Mutating a nanobody against prephenate dehydrogenase

A tyrosine stands out from a helical face of prephenate dehydrogenase from Gammaproteobacteria, offering a ring to pack against and a hydroxyl for hydrogen bonding. Around it lie a few nonpolar side chains and many charged ones. Every structure and binding effect described here is a computational prediction, with nothing measured.

The target sequence is: MENIVSSLEENLKELYRKAIDADNRLKDLKKSGHGKFAAIFKDSNLFTAESDKFMPYLEETAEQILTLKNSDKDLSDAKGDIESIVKKLHLLHKTIADLKNVLK

The starting nanobody is: QWQLVESGGGLVQAGGSLRLSCTASGFTFGAKFMGWYRQTAGNEREWVAFIDPGLQTDYADSVKGRFTISRDNAKNTVYLQMNSLKPEDTAVYYCAALVKAGRKYYDYWGQGTPVTVSS

Here is the predicted structure of the unmutated complex.
Amino acid sequence: MENIVSSLEENLKELYRKAIDADNRLKDLKKSGHGKFAAIFKDSNLFTAESDKFMPYLEETAEQILTLKNSDKDLSDAKGDIESIVKKLHLLHKTIADLKNVLK
Amino acid sequence: QWQLVESGGGLVQAGGSLRLSCTASGFTFGAKFMGWYRQTAGNEREWVAFIDPGLQTDYADSVKGRFTISRDNAKNTVYLQMNSLKPEDTAVYYCAALVKAGRKYYDYWGQGTPVTVSS
Repeated sequence: MENIVSSLEENLKELYRKAIDADNRLKDLKKSGHGKFAAIFKDSNLFTAESDKFMPYLEETAEQILTLKNSDKDLSDAKGDIESIVKKLHLLHKTIADLKNVLK
Repeated sequence: QWQLVESGGGLVQAGGSLRLSCTASGFTFGAKFMGWYRQTAGNEREWVAFIDPGLQTDYADSVKGRFTISRDNAKNTVYLQMNSLKPEDTAVYYCAALVKAGRKYYDYWGQGTPVTVSS
């Protein structure tokens, strides 16, 4: 379990700078753009947060990892939690990368 | 109900050190991302440092190796240890958190603590 939690934490850490940069780019677009942006993952059953910024979604993911870290669950009991976290991390990596490519 | 109060700013010579503190009331830090930002006159706030609930950190390139963010959840306080200060570090420093209202998140900022680094 500790190895899996550490891997999730390391993966999330890779997102911090990328999310901060992406949110700054979105802020700049709002200033120069025409109107407001919708929530990044509005109709997602995966995230409970609704935000036009990435950092709230990273915070939700970090909170879930911390809960798993502090739990007494073994691997078989934690499987669903791990899958949810991995899906969140994958979607965040993909969406931030896609945004970076579109905004070049 | 929520309050963030920064302290520890002041005037310091280049090469010196300061330790900034940010104390929260109305919520606990344990599950929150916390960050430090700074603003120079005529410019927008820029990100300086970040710490997550798991104590993972990251820093802007301009301060990496000189600044250290840390947290003490028992005191609801986040710190920024600033070493090897340069005149370009002169700014008002803000701590920040995300505030949740329902499903929506908002940036919440303290009032800021000014830091002046003289040459």

Numbering runs sequentially along each chain, without an antibody scheme. Mutations are always in the binder, and each mutant is made from and compared with the parent, the best design so far.

The first mutant pairs T57E in CDR2 with K104D in CDR3. The old side chains only graze target Lys13 and Glu50, respectively. The pair yields a binder predicted to grip less firmly than the parent, and no reliable pose emerges. An acid near target Glu50 could be repelled, but either mutation may be responsible.

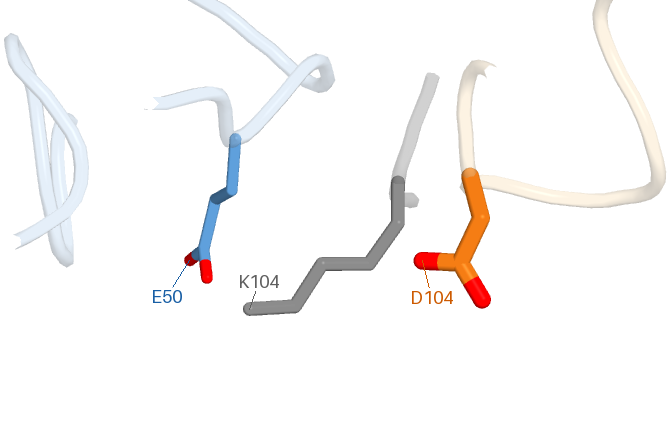
K104D is shown near target Glu50, with the old side chain gray, the new one orange and the target blue. In every panel, a dashed line is a polar contact in that particular model; the text counts only contacts that most of the models share.

Next come F33L in CDR1 and R103H in CDR3. Binder Phe33 lies against target Tyr16, Met55, Leu58, Glu59 and Ala62, while Arg103 forms a salt bridge with target Glu50. This mutant should bind more tightly, and it becomes the parent. Leucine gives up target Leu58 and Ala62, and histidine loses the bridge but keeps hydrogen bonds to the target backbone at Thr48 and Glu50. These contacts do not explain the gain.

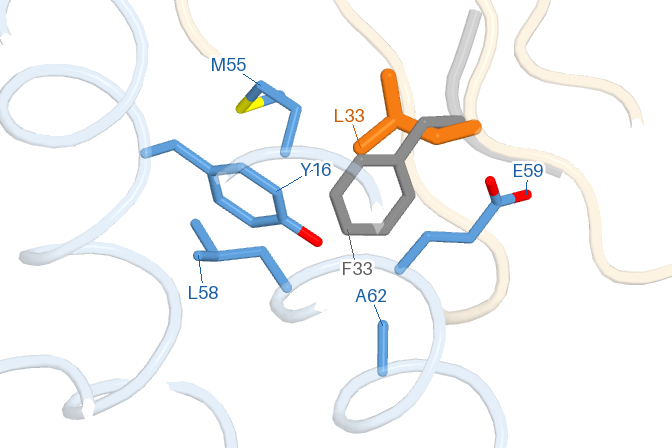
F33L is shown with target Tyr16, Met55, Leu58, Glu59 and Ala62.

L33F with K104D replaces the leucine touching target Tyr16, Met55 and Glu59, and the lysine skimming target Glu50. Together they push predicted binding sharply downward. Without a dependable pose, the cause is unclear.

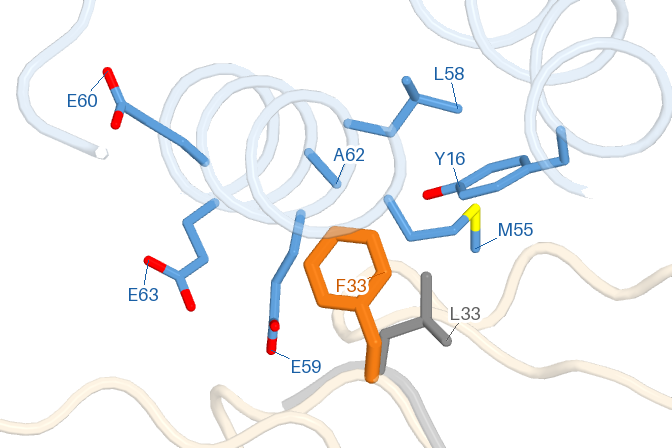
L33F is overlaid on the parent's pose near target Tyr16, Met55 and Glu59.

Q56G removes a CDR2 glutamine that hydrogen-bonds to the backbone of target Glu9, and H103R replaces the histidine beside target Thr48 and Glu50. The resulting binder is expected to grip about as firmly as the parent, which stays. The bridge to target Glu50 returns, while hydrogen bonds to target Glu9, Tyr16 and Glu59 disappear, so gains and losses may cancel.

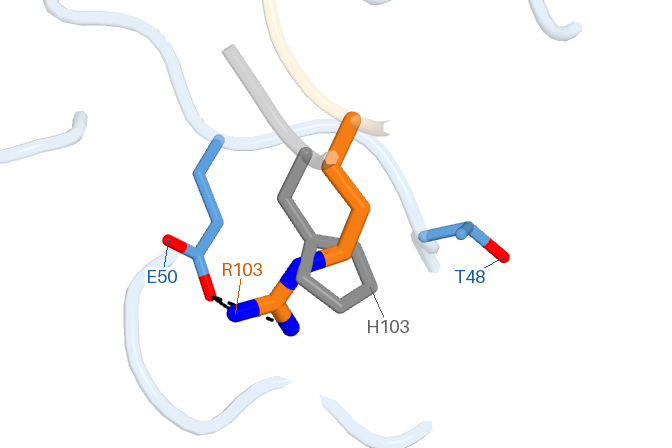
H103R is shown with target Thr48 and Glu50.

G54D and Y105W alter a CDR2 glycine that brushes target Glu9 and Leu66, and a CDR3 tyrosine resting on target Ala49 and Pro56. This mutant should bind far less tightly, and it cannot be placed with confidence. Both mutations add bulk, so crowding is possible.

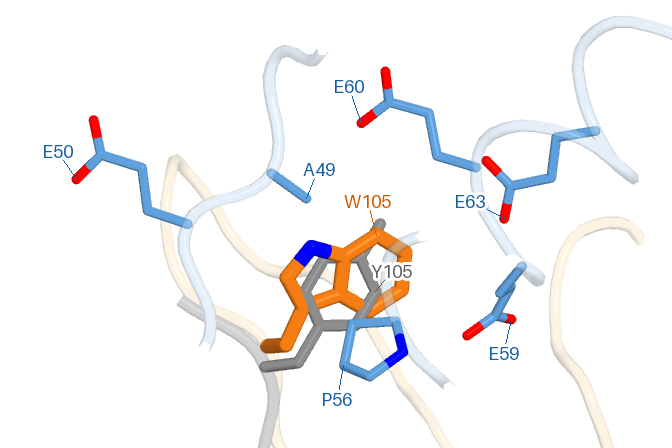
Y105W is overlaid on the parent's pose near target Ala49 and Pro56.

A31V enlarges a CDR1 alanine touching target Glu63, while Y105F takes the hydroxyl off the ring on target Pro56. Basically, they push modelled binding far downward, leaving no trustworthy pose. The hydroxyl may matter, or the branched valine may fit poorly.

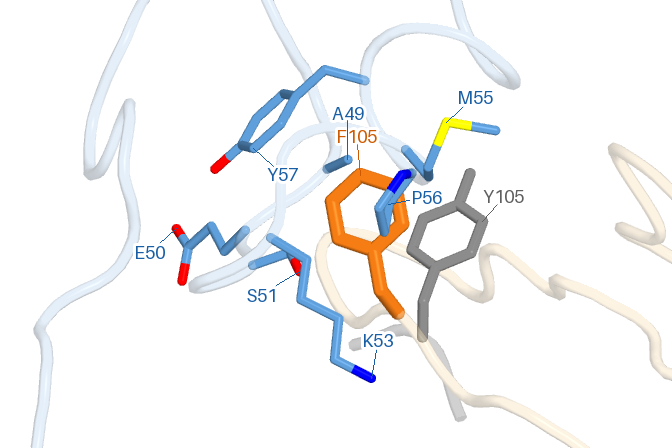
Y105F is overlaid on the parent's pose near target Ala49, Met55 and Pro56.

G54D with Y105R puts charges in place of the glycine near target Glu9 and the ring on target Ala49 and Pro56. This yields a binder with a much weaker predicted grip and an uncertain position. Flexible arginine is plausibly a poor substitute for a flat ring against proline.

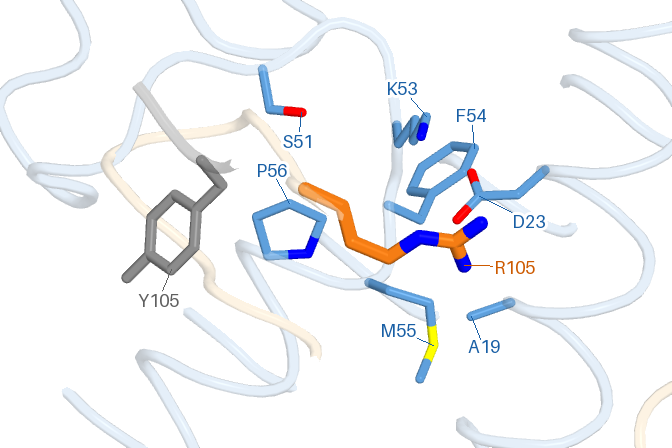
Y105R is overlaid on the parent's pose near target Lys53, Met55 and Pro56.

L98F and Y105L move an aromatic ring within CDR3, where Leu98 covers target Met55 and shares target Pro56 with Tyr105. The mutant should bind much less tightly. No clear pose results, but hydrophobic character alone seems insufficient for this patch, and shape probably counts too.

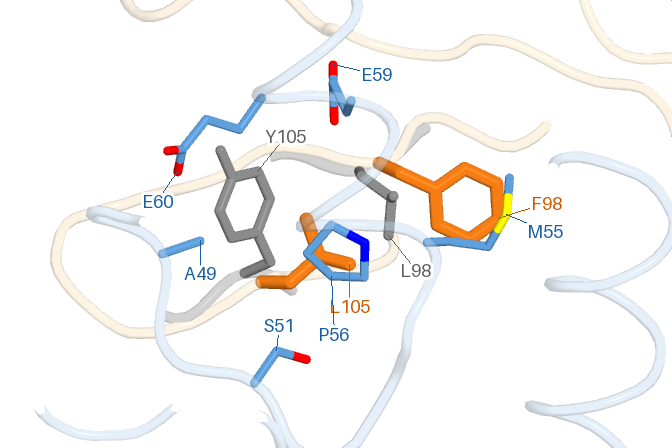
Y105L and L98F are overlaid on the parent's pose near target Ala49, Met55 and Pro56.

D52S and P53A change CDR2 neighbours. Binder Asp52 hydrogen-bonds to target Tyr16, and Pro53 leans on target Ala62. The pair drives predicted binding steeply downward, with no settled pose. Proline restricts the backbone, so its removal may loosen the loop.

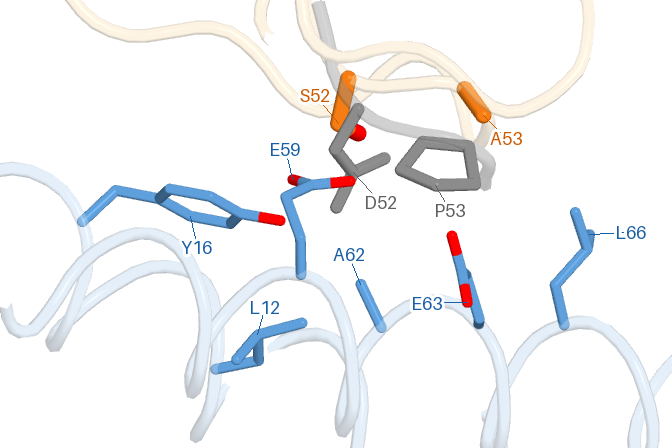
D52S and P53A are shown with target Tyr16, Glu59 and Ala62.

H103N and D107A, both in CDR3, replace the histidine along target Thr48 and Glu50 and the aspartate paired with target Lys53. They yield a binder expected to grip far less firmly. Its contacts are unresolved, but alanine cannot form a salt bridge, which is a likely cost.

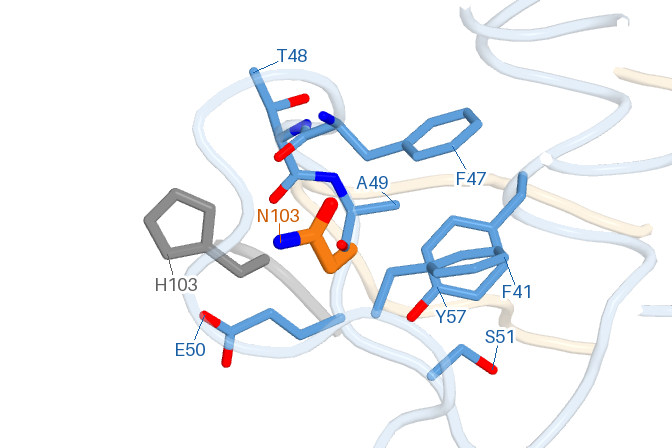
H103N is overlaid on the parent's pose near target Thr48 and Glu50.

P53A and Y105S shrink the proline on target Ala62 and the tyrosine on target Ala49 and Pro56. This mutant should bind far less tightly. It finds no convincing pose, perhaps because both loops surrender packing surface.

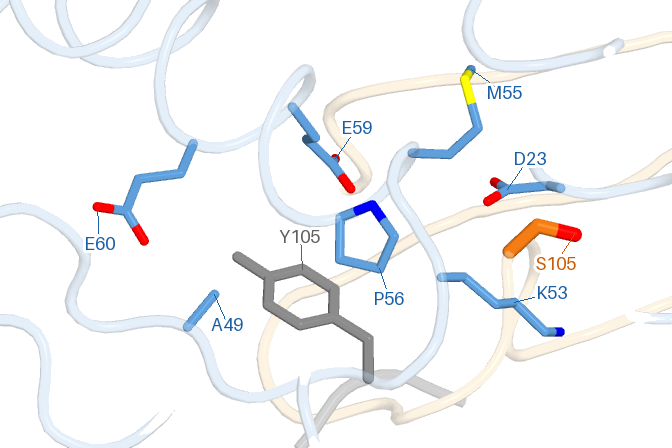
Y105S is overlaid on the parent's pose near target Ala49 and Pro56.

F50I removes a CDR2 ring lying against target Tyr16, and P53W puts a large one in place of the proline beside target Ala62. Computed binding falls a long way, and the placement is unreliable. Lost aromatic packing and an oversized tryptophan are both reasonable suspects.

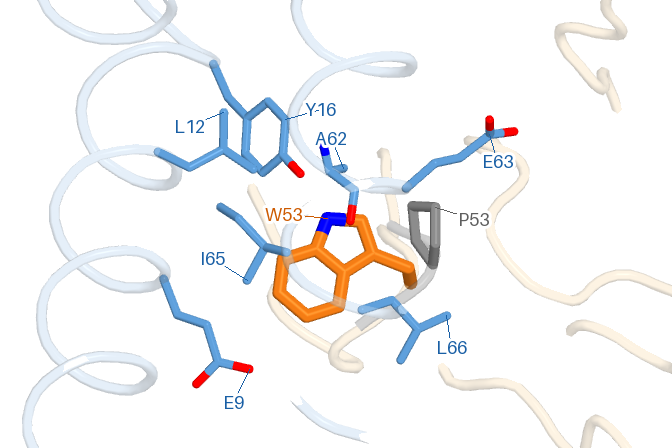
P53W is shown with target Leu12, Tyr16, Ala62 and Leu66.

D52R and Q56F replace the CDR2 residues that hydrogen-bond to target Tyr16 and the target backbone at Glu9. They yield a binder predicted to grip more firmly, and both are carried forward. Arg52 forms a salt bridge with target Glu59, and Phe56 settles against target Leu12, Lys13 and Tyr16. Nearby, the backbone of binder Gly54 gains a hydrogen bond to target Lys69, while Pro53 leaves target Ala62. A cation facing acids and a ring covering nonpolar surface both make chemical sense, though neither can take the credit alone.

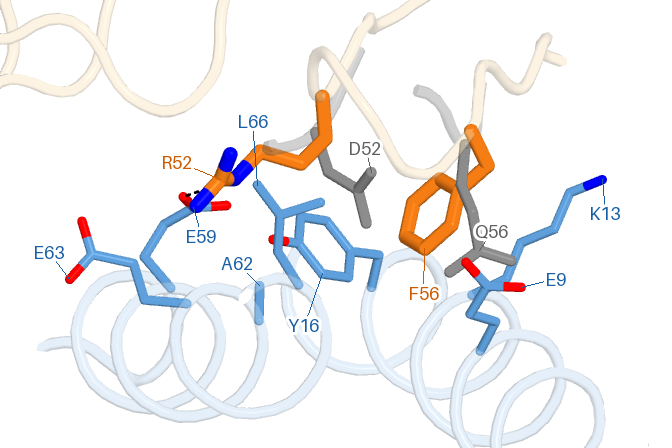
Q56F and D52R are shown with target Lys13, Tyr16, Glu59 and Glu63.

D58W and Y105R follow. In this parent, Asp58 of CDR2 touches target Lys13 and pairs with target Arg17, while Tyr105 lies on target Pro56 and Glu59. The mutant should bind much less tightly. There is no credible pose, but losing both a salt bridge and ring packing could account for the drop.

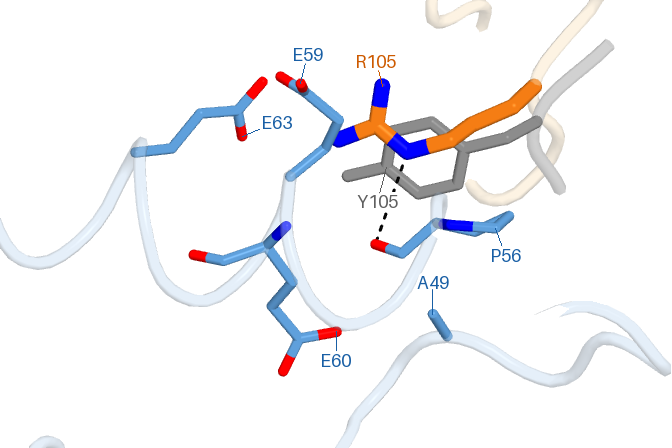
Y105R is shown with target Ala49, Pro56 and Glu59.

D58G removes that same partner of target Arg17, and K100R changes a CDR3 lysine with no lasting target contact. They push predicted binding downward. Neither new residue engages the target steadily, and the backbone of binder Tyr59 loses its hydrogen bond to target Arg17. The missing aspartate is the likelier cause, although it is not tested alone.

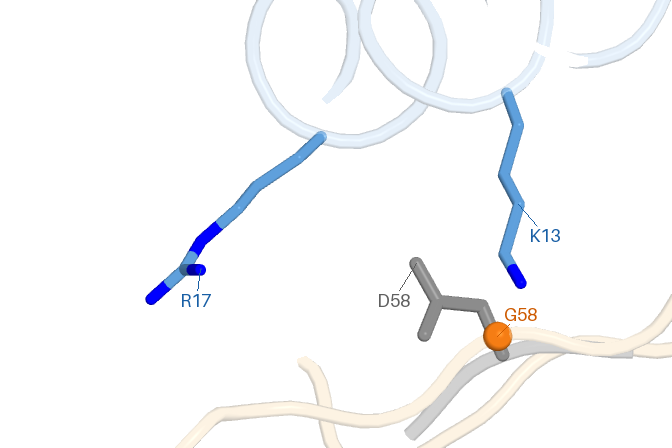
D58G is shown with target Lys13 and Arg17.

R52L and Y59Q replace the arginine bridging to target Glu59 and the CDR2 tyrosine whose backbone bonds to target Arg17. The resulting binder is expected to grip far less firmly and has no well-defined pose. Glutamine could in principle keep a backbone bond, so suspicion falls more on the lost positive charge.

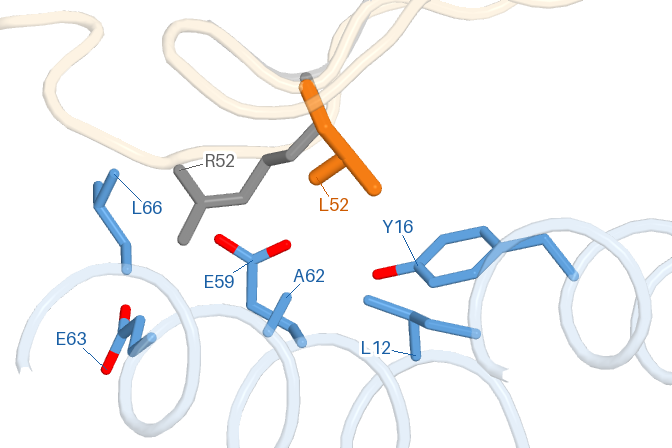
R52L is shown with target Tyr16, Glu59 and Glu63.

G54D changes the glycine bonded to target Lys69, and D107E lengthens the acid paired with target Lys53. This mutant should bind less tightly. Glu107 keeps the salt bridge, but Asp54 rests on target Leu66 without the backbone bond, and binder Phe56 slips off target Leu12. That suggests a disturbed CDR2.

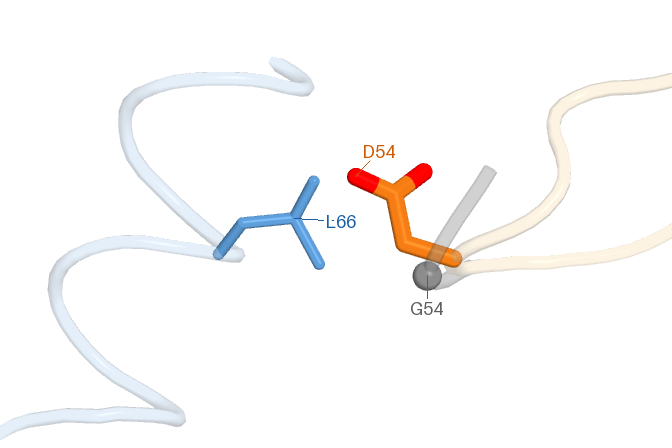
G54D is shown with target Leu66.

L33F and K104D are now tried on the current parent, where Leu33 touches target Tyr16 and Met55 and Lys104 has no stable target partner. They push predicted binding upward, and both are kept. Phe33 adds target Ile20 to the leucine's contacts, while Asp104 stays unengaged. The same pair was strongly unfavourable earlier, so the intervening CDR2 mutations have changed its effect, perhaps by altering how the ring fits.

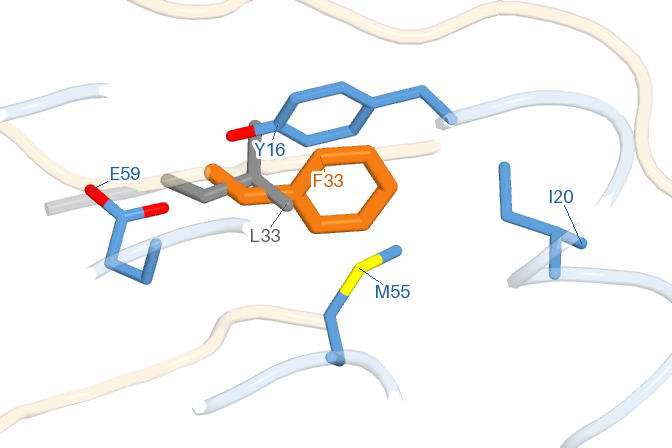
L33F is shown with target Tyr16, Ile20, Met55 and Glu59.

K32R changes a CDR1 lysine that touches target Glu59 and pairs with target Glu63, and L55K changes a CDR2 leucine lying on target Glu9, Ala62 and Leu66. They yield a binder predicted to grip more firmly, which becomes the parent. Arg32 keeps the salt bridge, and Lys55 makes no persistent contact. Binder Arg52 gains packing against target Tyr16 and Ala62, and the Thr57 backbone bonds to target Lys13, though Phe33 leaves target Ile20. The benefit may come indirectly, from the loops resettling.

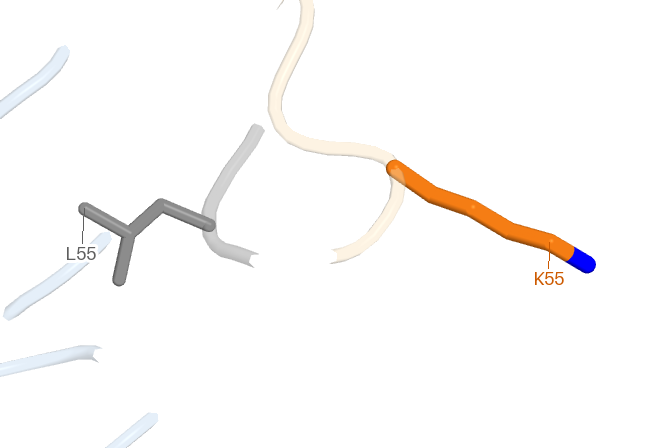
L55K is shown with the old binder laid onto the new pose and no target residue close enough to draw.

This mutant is the best design overall, with a confidently modelled interface and far better predicted binding than the start. It carries K32R, D52R, L55K, Q56F, R103H and K104D, with position 33 back at phenylalanine.

Its sequence is: QWQLVESGGGLVQAGGSLRLSCTASGFTFGARFMGWYRQTAGNEREWVAFIRPGKFTDYADSVKGRFTISRDNAKNTVYLQMNSLKPEDTAVYYCAALVKAGHDYYDYWGQGTPVTVSS

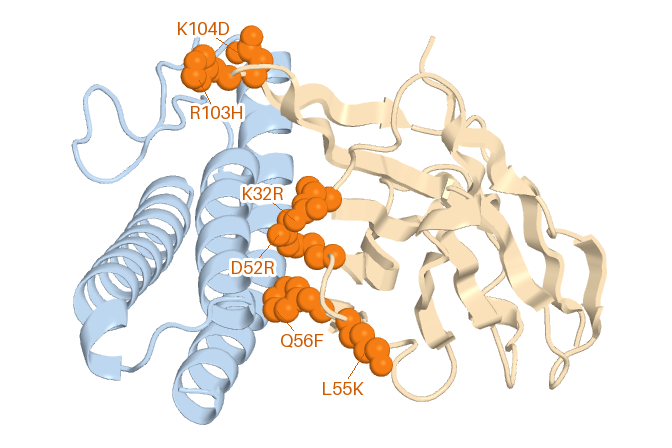
The final complex is shown with the target pale blue, the binder pale orange and side chains that differ from the start as orange spheres.

The predictions favor a binder that surrounds target Tyr16 with nonpolar side chains, here Phe33, Phe50 and Phe56, though leucine also serves at 33 in earlier parents. Beside them, binder Trp47 covers target Ile20, Leu98 covers target Met55, and Tyr105 covers target Pro56. Around this core they favor matched charges: binder Arg32 and Arg52 facing the acidic patch of target Glu59 and Glu63, Asp58 and Asp61 facing target Arg17, and Asp107 facing target Lys53.

They argue against removing those charges, putting aspartate at binder position 54, or replacing Tyr105, since every mutant lacking that tyrosine is predicted to bind far more weakly. Each of these lessons rests on paired mutations, and what the predictions favor in one parent can reverse in another.